# Mutations in an antibody Fv designed against a PTS enzyme IIB component

The surface covered by the binder was mostly helical, with a few adjoining loops, and mixed exposed methionines with charged and polar side chains. It belonged to the N,N'-diacetylchitobiose-specific enzyme IIB component of the phosphotransferase system (PTS). All structures and outcomes described here were computed from models of the interface, and none was measured.

Target sequence: MKNIVLCCAAGMSTSMLVQRMQAAAQQKGVEVSIKAVPVAEFKDNLAAADIILLGPQVKYEQAKLQAMADPFGKKVAVIDMMDYGMMKGDAVLDKALKLME

Starting Fv: VH: EVQLQQSGAELARPGASVKLSCKASGYTSIIDIIQWVKQRPGQGLEWIGAIVPGTGQTRYIQNFKGKATLTADKSSSTAYMQLSSLASEDSAVYYCARPDYERGVFAMAYWGQGTSVTVSS VL: DIVMTQSPASLSMAIGEKVTIRCITSTDISTFLNWYQQKPGEPPKLLISEASKLAPGVPSRFSSSGYGTDFVFTIENMLSEDVADYYCLQDYSETYTFGGGTKLEIK

Residues are numbered sequentially along each chain, with no antibody numbering scheme. Binder residues are labelled heavy or light. At the start, the heavy chain lay mainly against the target's short helix from Met81 to Met86, with CDR-H3 reaching Met12, Ser13 and Met16. The light chain met the target around Arg20, Gln27 and Lys88. Each variant was compared with the baseline, the best design up to that point.

## Heavy Thr55 to Asn

Mutating heavy Thr55 to Asn, in CDR-H2, was predicted to strengthen binding. The threonine had made no consistent contact, whereas the asparagine rested against the target's Met81, perhaps because its side chain reaches slightly farther. The gain came even though heavy Ile30, Ile31 and Trp47 lost their packing with target Gln57, Met81 and Met86, respectively. This variant became the baseline.

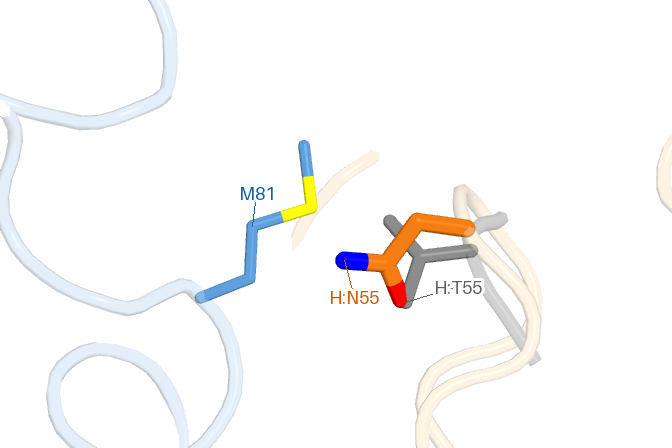
Heavy Thr55 to Asn beside target Met81, with the old side chain in gray, the new one in orange and the target in blue. Here and below, any dashes link polar atoms that lie close in one sampled model; only those that persist from model to model count as bonds in the text.

## Heavy Ala107 to Thr and light Glu94 to Leu

Heavy Ala107 to Thr, combined with light Glu94 to Leu, was favored by the calculation. Heavy position 107, in CDR-H3, had no lasting contact with either side chain. In CDR-L3, the glutamate had only grazed the target's Met86, while the leucine packed against Lys88, whose long hydrocarbon stem can accommodate a nonpolar neighbor. Light Tyr92 also picked up a hydrogen bond to target Gln27. The leucine offered the more visible explanation, but neither mutation was tested alone. Both were carried forward.

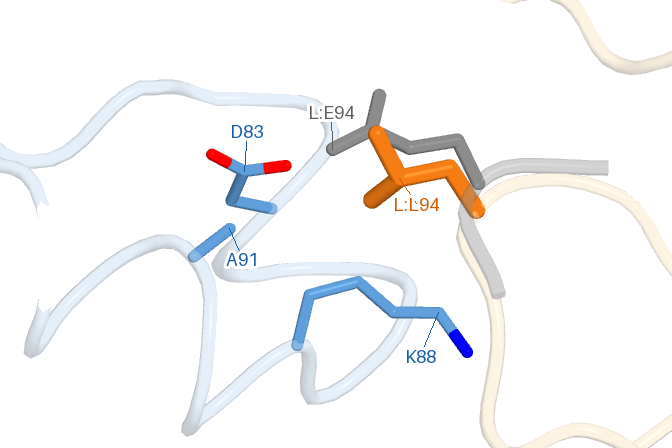
Light Glu94 to Leu, with target Asp83, Lys88 and Ala91.

## Light Tyr96 to Ala

Computed binding went down when light Tyr96 was mutated to Ala. This CDR-L3 tyrosine had packed against the target's Met86 and Lys88 and hydrogen-bonded to the lysine. Alanine, with neither ring nor hydroxyl, kept none of this. A backbone hydrogen bond gained between light Asp91 and target Arg20 apparently could not compensate, and the tyrosine stayed.

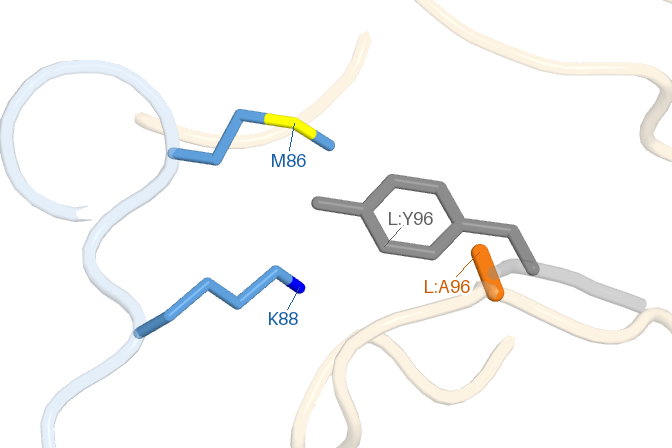
Light Tyr96 to Ala, with target Met86 and Lys88.

## Light Ser30 to Arg

Light Ser30 to Arg, in CDR-L1, gave a predicted gain. Serine had hardly reached the target's Gln27. Arginine lay against that glutamine, hydrogen-bonded to it and formed a salt bridge with target Asp90, although light Tyr92 lost its own bond to Gln27. A long, positive side chain seemed well suited to spanning the amide and the carboxylate, and the mutation joined the baseline.

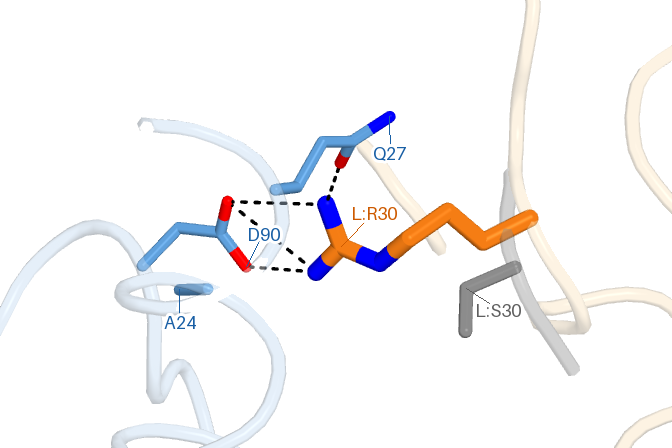
Light Ser30 to Arg, with target Ala24, Gln27 and Asp90.

## Light Lys53 to Leu

Mutating light Lys53 to Leu left computed binding about the same. The CDR-L2 lysine had only brushed the target's Met16, and the leucine found no steady partner, so the position appeared peripheral. Heavy Ile30 slipped off target Gln57 without evident cost. The baseline was unchanged.

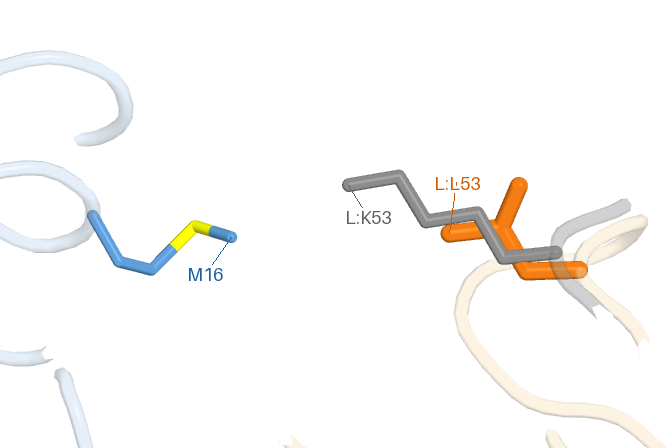
Light Lys53 to Leu, with target Met16.

## Heavy Gln57 to Lys

The calculation had no clear preference when heavy Gln57 was mutated to Lys. In CDR-H2, the glutamine had hydrogen-bonded to the target's Asp80 and to the backbone of Met82, while also packing on Met82. Lysine packed on both residues and traded the hydrogen bonds for a salt bridge with Asp80. One polar attachment seemingly stood in for the other, and glutamine was retained.

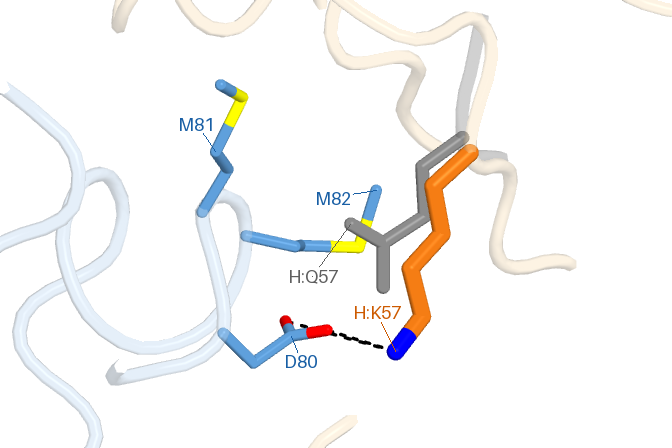
Heavy Gln57 to Lys, with target Asp80, Met81 and Met82.

## Heavy Ile51 to Leu and light Tyr96 to Asp

A variant carrying heavy Ile51 to Leu and light Tyr96 to Asp was less likely to bind, by the model. Heavy position 51, in CDR-H2, only skimmed the target's Met82 before and after. The aspartate formed a salt bridge with target Lys88 but gave up the tyrosine's packing on Met86 and Lys88, and contacts elsewhere shifted in both directions. The heavy mutation was not tested separately, but the outcome agreed with the alanine variant in suggesting that charge could not replace the ring. Neither mutation was kept.

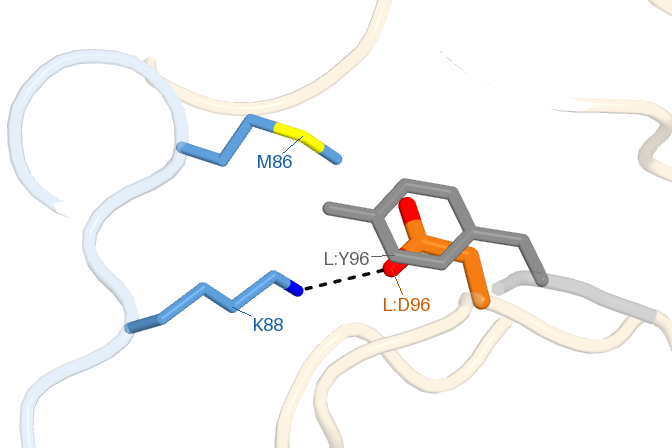
Light Tyr96 to Asp, with target Met86 and Lys88.

## Heavy Arg103 to Gln

Heavy Arg103 to Gln made little difference to predicted binding. Both side chains at this CDR-H3 position lay at the fringe of the target's Met12, so removing the charge broke no salt bridge. Heavy Ile30 again lost touch with target Gln57. The mutation was not adopted.

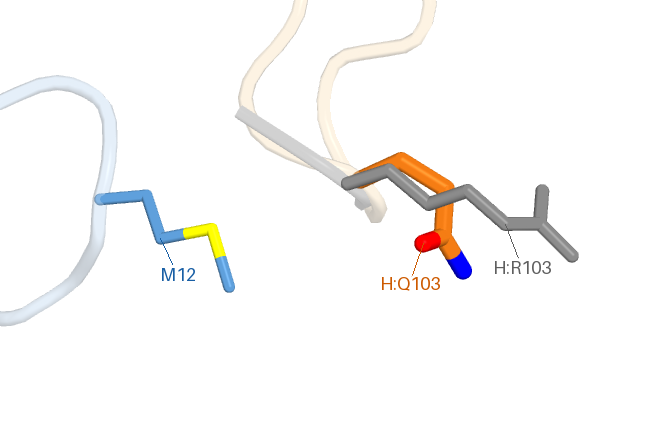
Heavy Arg103 to Gln, with target Met12.

## Heavy Tyr101 to Ile

The mutation of heavy Tyr101 to Ile was disfavored by the calculation. This CDR-H3 tyrosine had lain on the target's Gly85 and hydrogen-bonded to its backbone. Glycine leaves the main chain exposed, which suits a flat ring with a polar tip. The branched, nonpolar isoleucine merely grazed target Met12 and Ser13. Heavy Ile31 also lost packing on target Pro56 and Met81, and heavy Ile33 on Met82, suggesting that the tyrosine helped seat CDR-H1. It remained in the baseline.

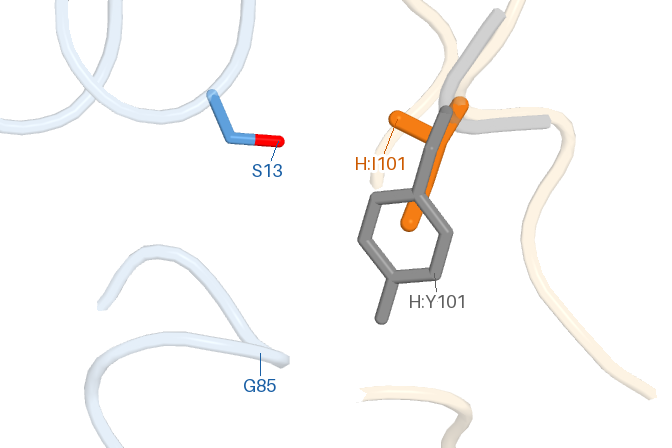
Heavy Tyr101 to Ile, with target Ser13 and Gly85.

## Heavy Gly104 to Ala

Predicted binding held level with heavy Gly104 mutated to Ala. The added methyl group turned a glancing CDR-H3 contact with the target's Met12 into packing, while heavy Ile30 left target Gln57. So small an addition apparently counted for little, and the glycine was kept.

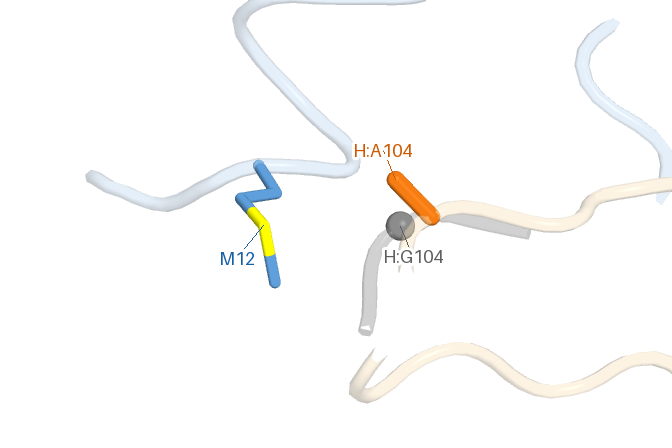
Heavy Gly104 to Ala, with target Met12.

## Heavy Glu102 to Gly and light Arg30 to Ser

Heavy Glu102 to Gly, together with the reversion of light Arg30 to Ser, produced a predicted loss. The CDR-H3 glutamate had scarcely met the target's Met12, and glycine made no steady contact. The reversion removed the salt bridge to target Asp90 and the arginine's hold on Gln27, although light Tyr92 recovered its hydrogen bond there. Given the earlier gain from arginine, its removal was the likelier cause, though a more flexible CDR-H3 may have contributed. The baseline stood.

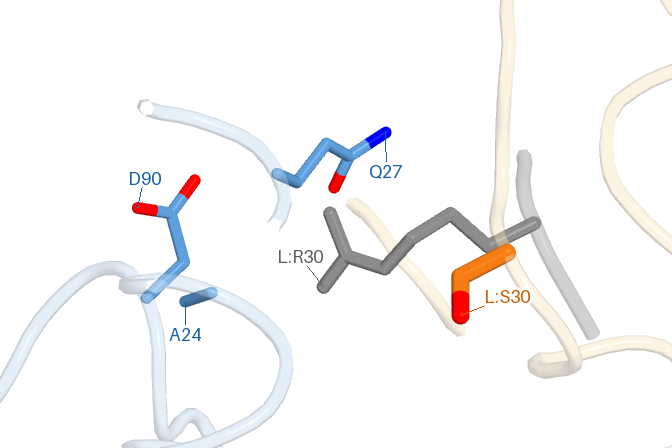
Light Arg30 to Ser, with target Ala24, Gln27 and Asp90.

## Light Asp28 to Thr

Light Asp28 to Thr was neither favored nor disfavored. In the baseline this CDR-L1 aspartate only brushed the target's Gln27, and threonine made no regular contact. Light Arg30 lost its hydrogen bond to Gln27, hinting that this particular bond was dispensable. The mutation was set aside.

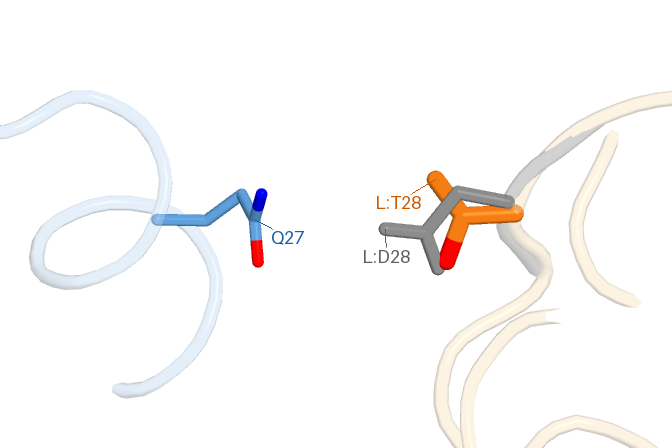
Light Asp28 to Thr, with target Gln27.

## Heavy Gln57 to Leu

Mutating heavy Gln57 to Leu was predicted to weaken binding. Leucine preserved the packing on the target's Met82 but could not hydrogen-bond to its backbone or to Asp80. Heavy Ile31 also came away from target Tyr84. Since lysine had been tolerated here, the position appeared to need a polar group able to engage Asp80. Glutamine stayed.

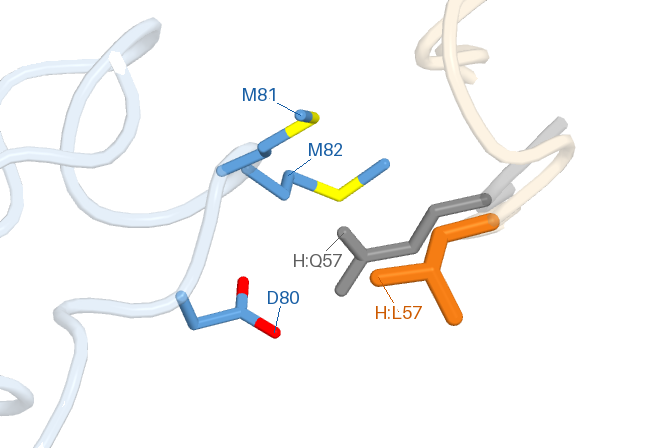
Heavy Gln57 to Leu, with target Asp80, Met81 and Met82.

## Light Tyr92 to Gly

Computed binding was essentially unchanged by light Tyr92 to Gly. With light Arg30 in place, this CDR-L3 tyrosine had only marginal contact with the target's Lys88 and Asp90, and glycine still grazed Lys88. Unlike light Tyr96, the ring seemed to contribute little. The variant did not replace the baseline.

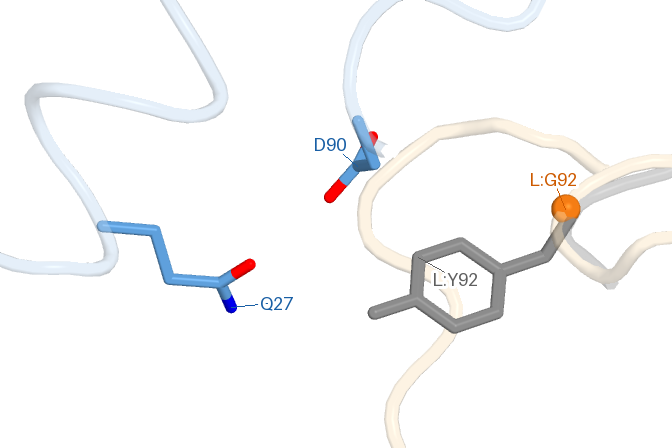
Light Tyr92 to Gly, with target Gln27 and Asp90.

## Heavy Gly104 to Glu and light Phe32 to Asp

Pairing heavy Gly104 to Glu with light Phe32 to Asp brought no predicted gain or loss. The glutamate hydrogen-bonded to the target's Ser13, where glycine had only skirted Met12. In CDR-L1, the aspartate replaced the phenylalanine's packing on target Arg20 with a salt bridge. Light Arg30 gained packing on target Ala23 and Ala24, and light Glu50 on Met16, while heavy Phe106 left Ser13. The two mutations may have been individually neutral or may have offset each other, and neither was retained.

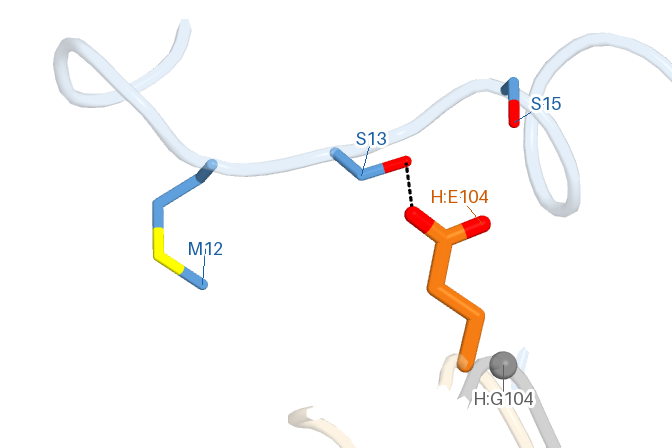
Heavy Gly104 to Glu, with target Met12, Ser13 and Ser15.

## Heavy Arg59 to Ile and light Asp28 to Thr

Heavy Arg59 to Ile, made with light Asp28 to Thr, caused a large predicted loss. The CDR-H2 arginine had packed on the target's Met82 and formed a salt bridge with Asp83, and isoleucine kept only the packing. Heavy Gln57 lost its bond to the Met82 backbone, and heavy Ile31 and light Tyr96 lost packing on target Met81 and Lys88, respectively. The light mutation, still marginal to target Gln27, had been neutral alone. This pointed to the arginine as an anchor for the surrounding interface, and both mutations were discarded.

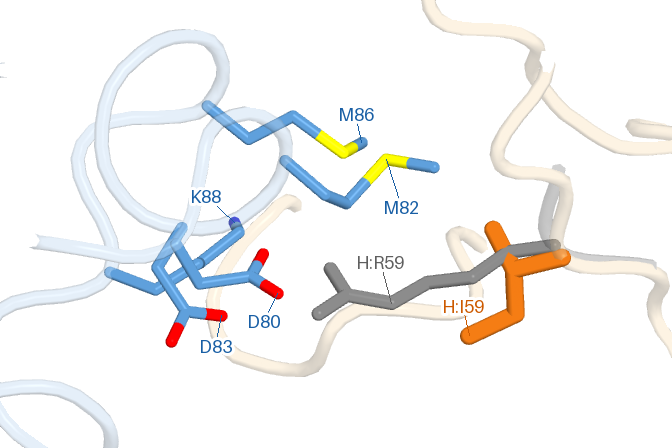
Heavy Arg59 to Ile, with target Asp80, Met82, Asp83, Met86 and Lys88.

## Heavy Ile31 to Asn

With heavy Ile31 mutated to Asn, the design was about as likely to bind, by the model. The CDR-H1 isoleucine had packed against the target's Pro56, Gln57, Met81 and Tyr84, whereas asparagine kept only Met81. The contacts did not explain why so much packing could be spared. Isoleucine was retained.

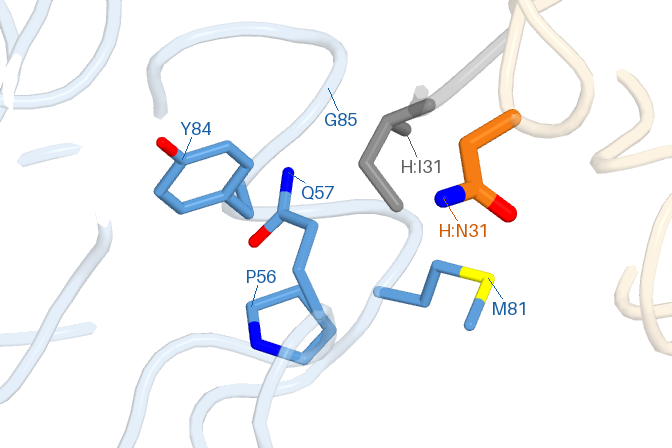
Heavy Ile31 to Asn, with target Pro56, Gln57, Met81, Tyr84 and Gly85.

## Heavy Arg59 to Lys and heavy Gly104 to Ala

Computed binding fell when heavy Arg59 to Lys was combined with heavy Gly104 to Ala. Lysine kept the positive charge and the packing on the target's Met82, yet formed no salt bridge with Asp83. The alanine, previously neutral alone, only grazed target Met12. Heavy Ala50 lost contact with target Met86, while light Glu50 gained a salt bridge to Arg20 and light Tyr92 a hydrogen bond to Asp90. Arginine's reach and broad guanidinium group probably mattered beyond its charge. The baseline was kept.

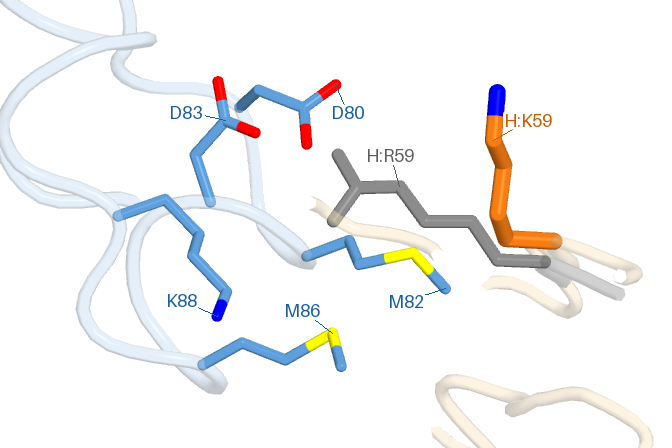
Heavy Arg59 to Lys, with target Asp80, Met82, Asp83, Met86 and Lys88.

## The final design

The best design carried heavy Thr55 to Asn, heavy Ala107 to Thr, light Ser30 to Arg and light Glu94 to Leu. It was strongly favored over the starting Fv by the calculation, and its interface was predicted with confidence.

Final Fv: VH: EVQLQQSGAELARPGASVKLSCKASGYTSIIDIIQWVKQRPGQGLEWIGAIVPGNGQTRYIQNFKGKATLTADKSSSTAYMQLSSLASEDSAVYYCARPDYERGVFTMAYWGQGTSVTVSS VL: DIVMTQSPASLSMAIGEKVTIRCITSTDIRTFLNWYQQKPGEPPKLLISEASKLAPGVPSRFSSSGYGTDFVFTIENMLSEDVADYYCLQDYSLTYTFGGGTKLEIK

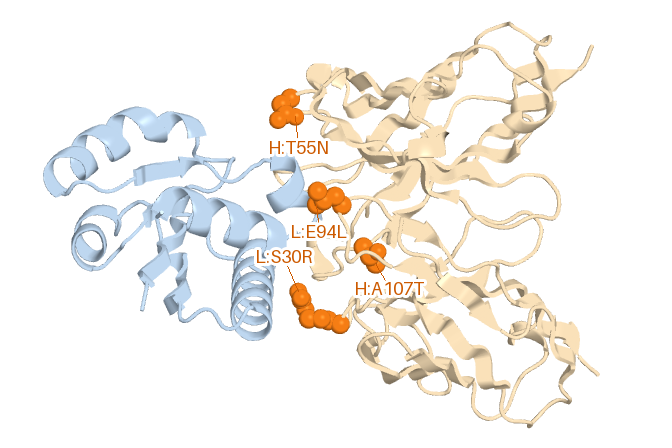
The final complex, with the target in pale blue, the binder in pale orange and the side chains that differ from the start as orange spheres.

## What the target asked of a binder

The predictions favored a binder centered on the target's stretch from Asp80 to Asp90, packing over its methionines while pairing with the polar groups between them. On the heavy chain, this meant arginine at 59 for target Asp83, glutamine or lysine at 57 for Asp80, asparagine at 55 against Met81, and tyrosine at 101 over Gly85. On the light chain, it meant tyrosine at 96 across target Met86 and Lys88, and arginine at 30 linking Gln27 and Asp90. Light Leu94 against Lys88 was favored only as part of a pair. Heavy Ile33, Val52 and Phe106 also covered target methionines but were never varied.

The calculation argued against purely nonpolar side chains at heavy 57 and 59, lysine in place of heavy Arg59, and the replacement of heavy Tyr101 or light Tyr96 with smaller residues. A new salt bridge was no guarantee of a predicted gain when it displaced existing packing or hydrogen bonds. The mutations tried at heavy 31, 103 and 104 and at light 28, 53 and 92 were tolerated but offered no computed advantage.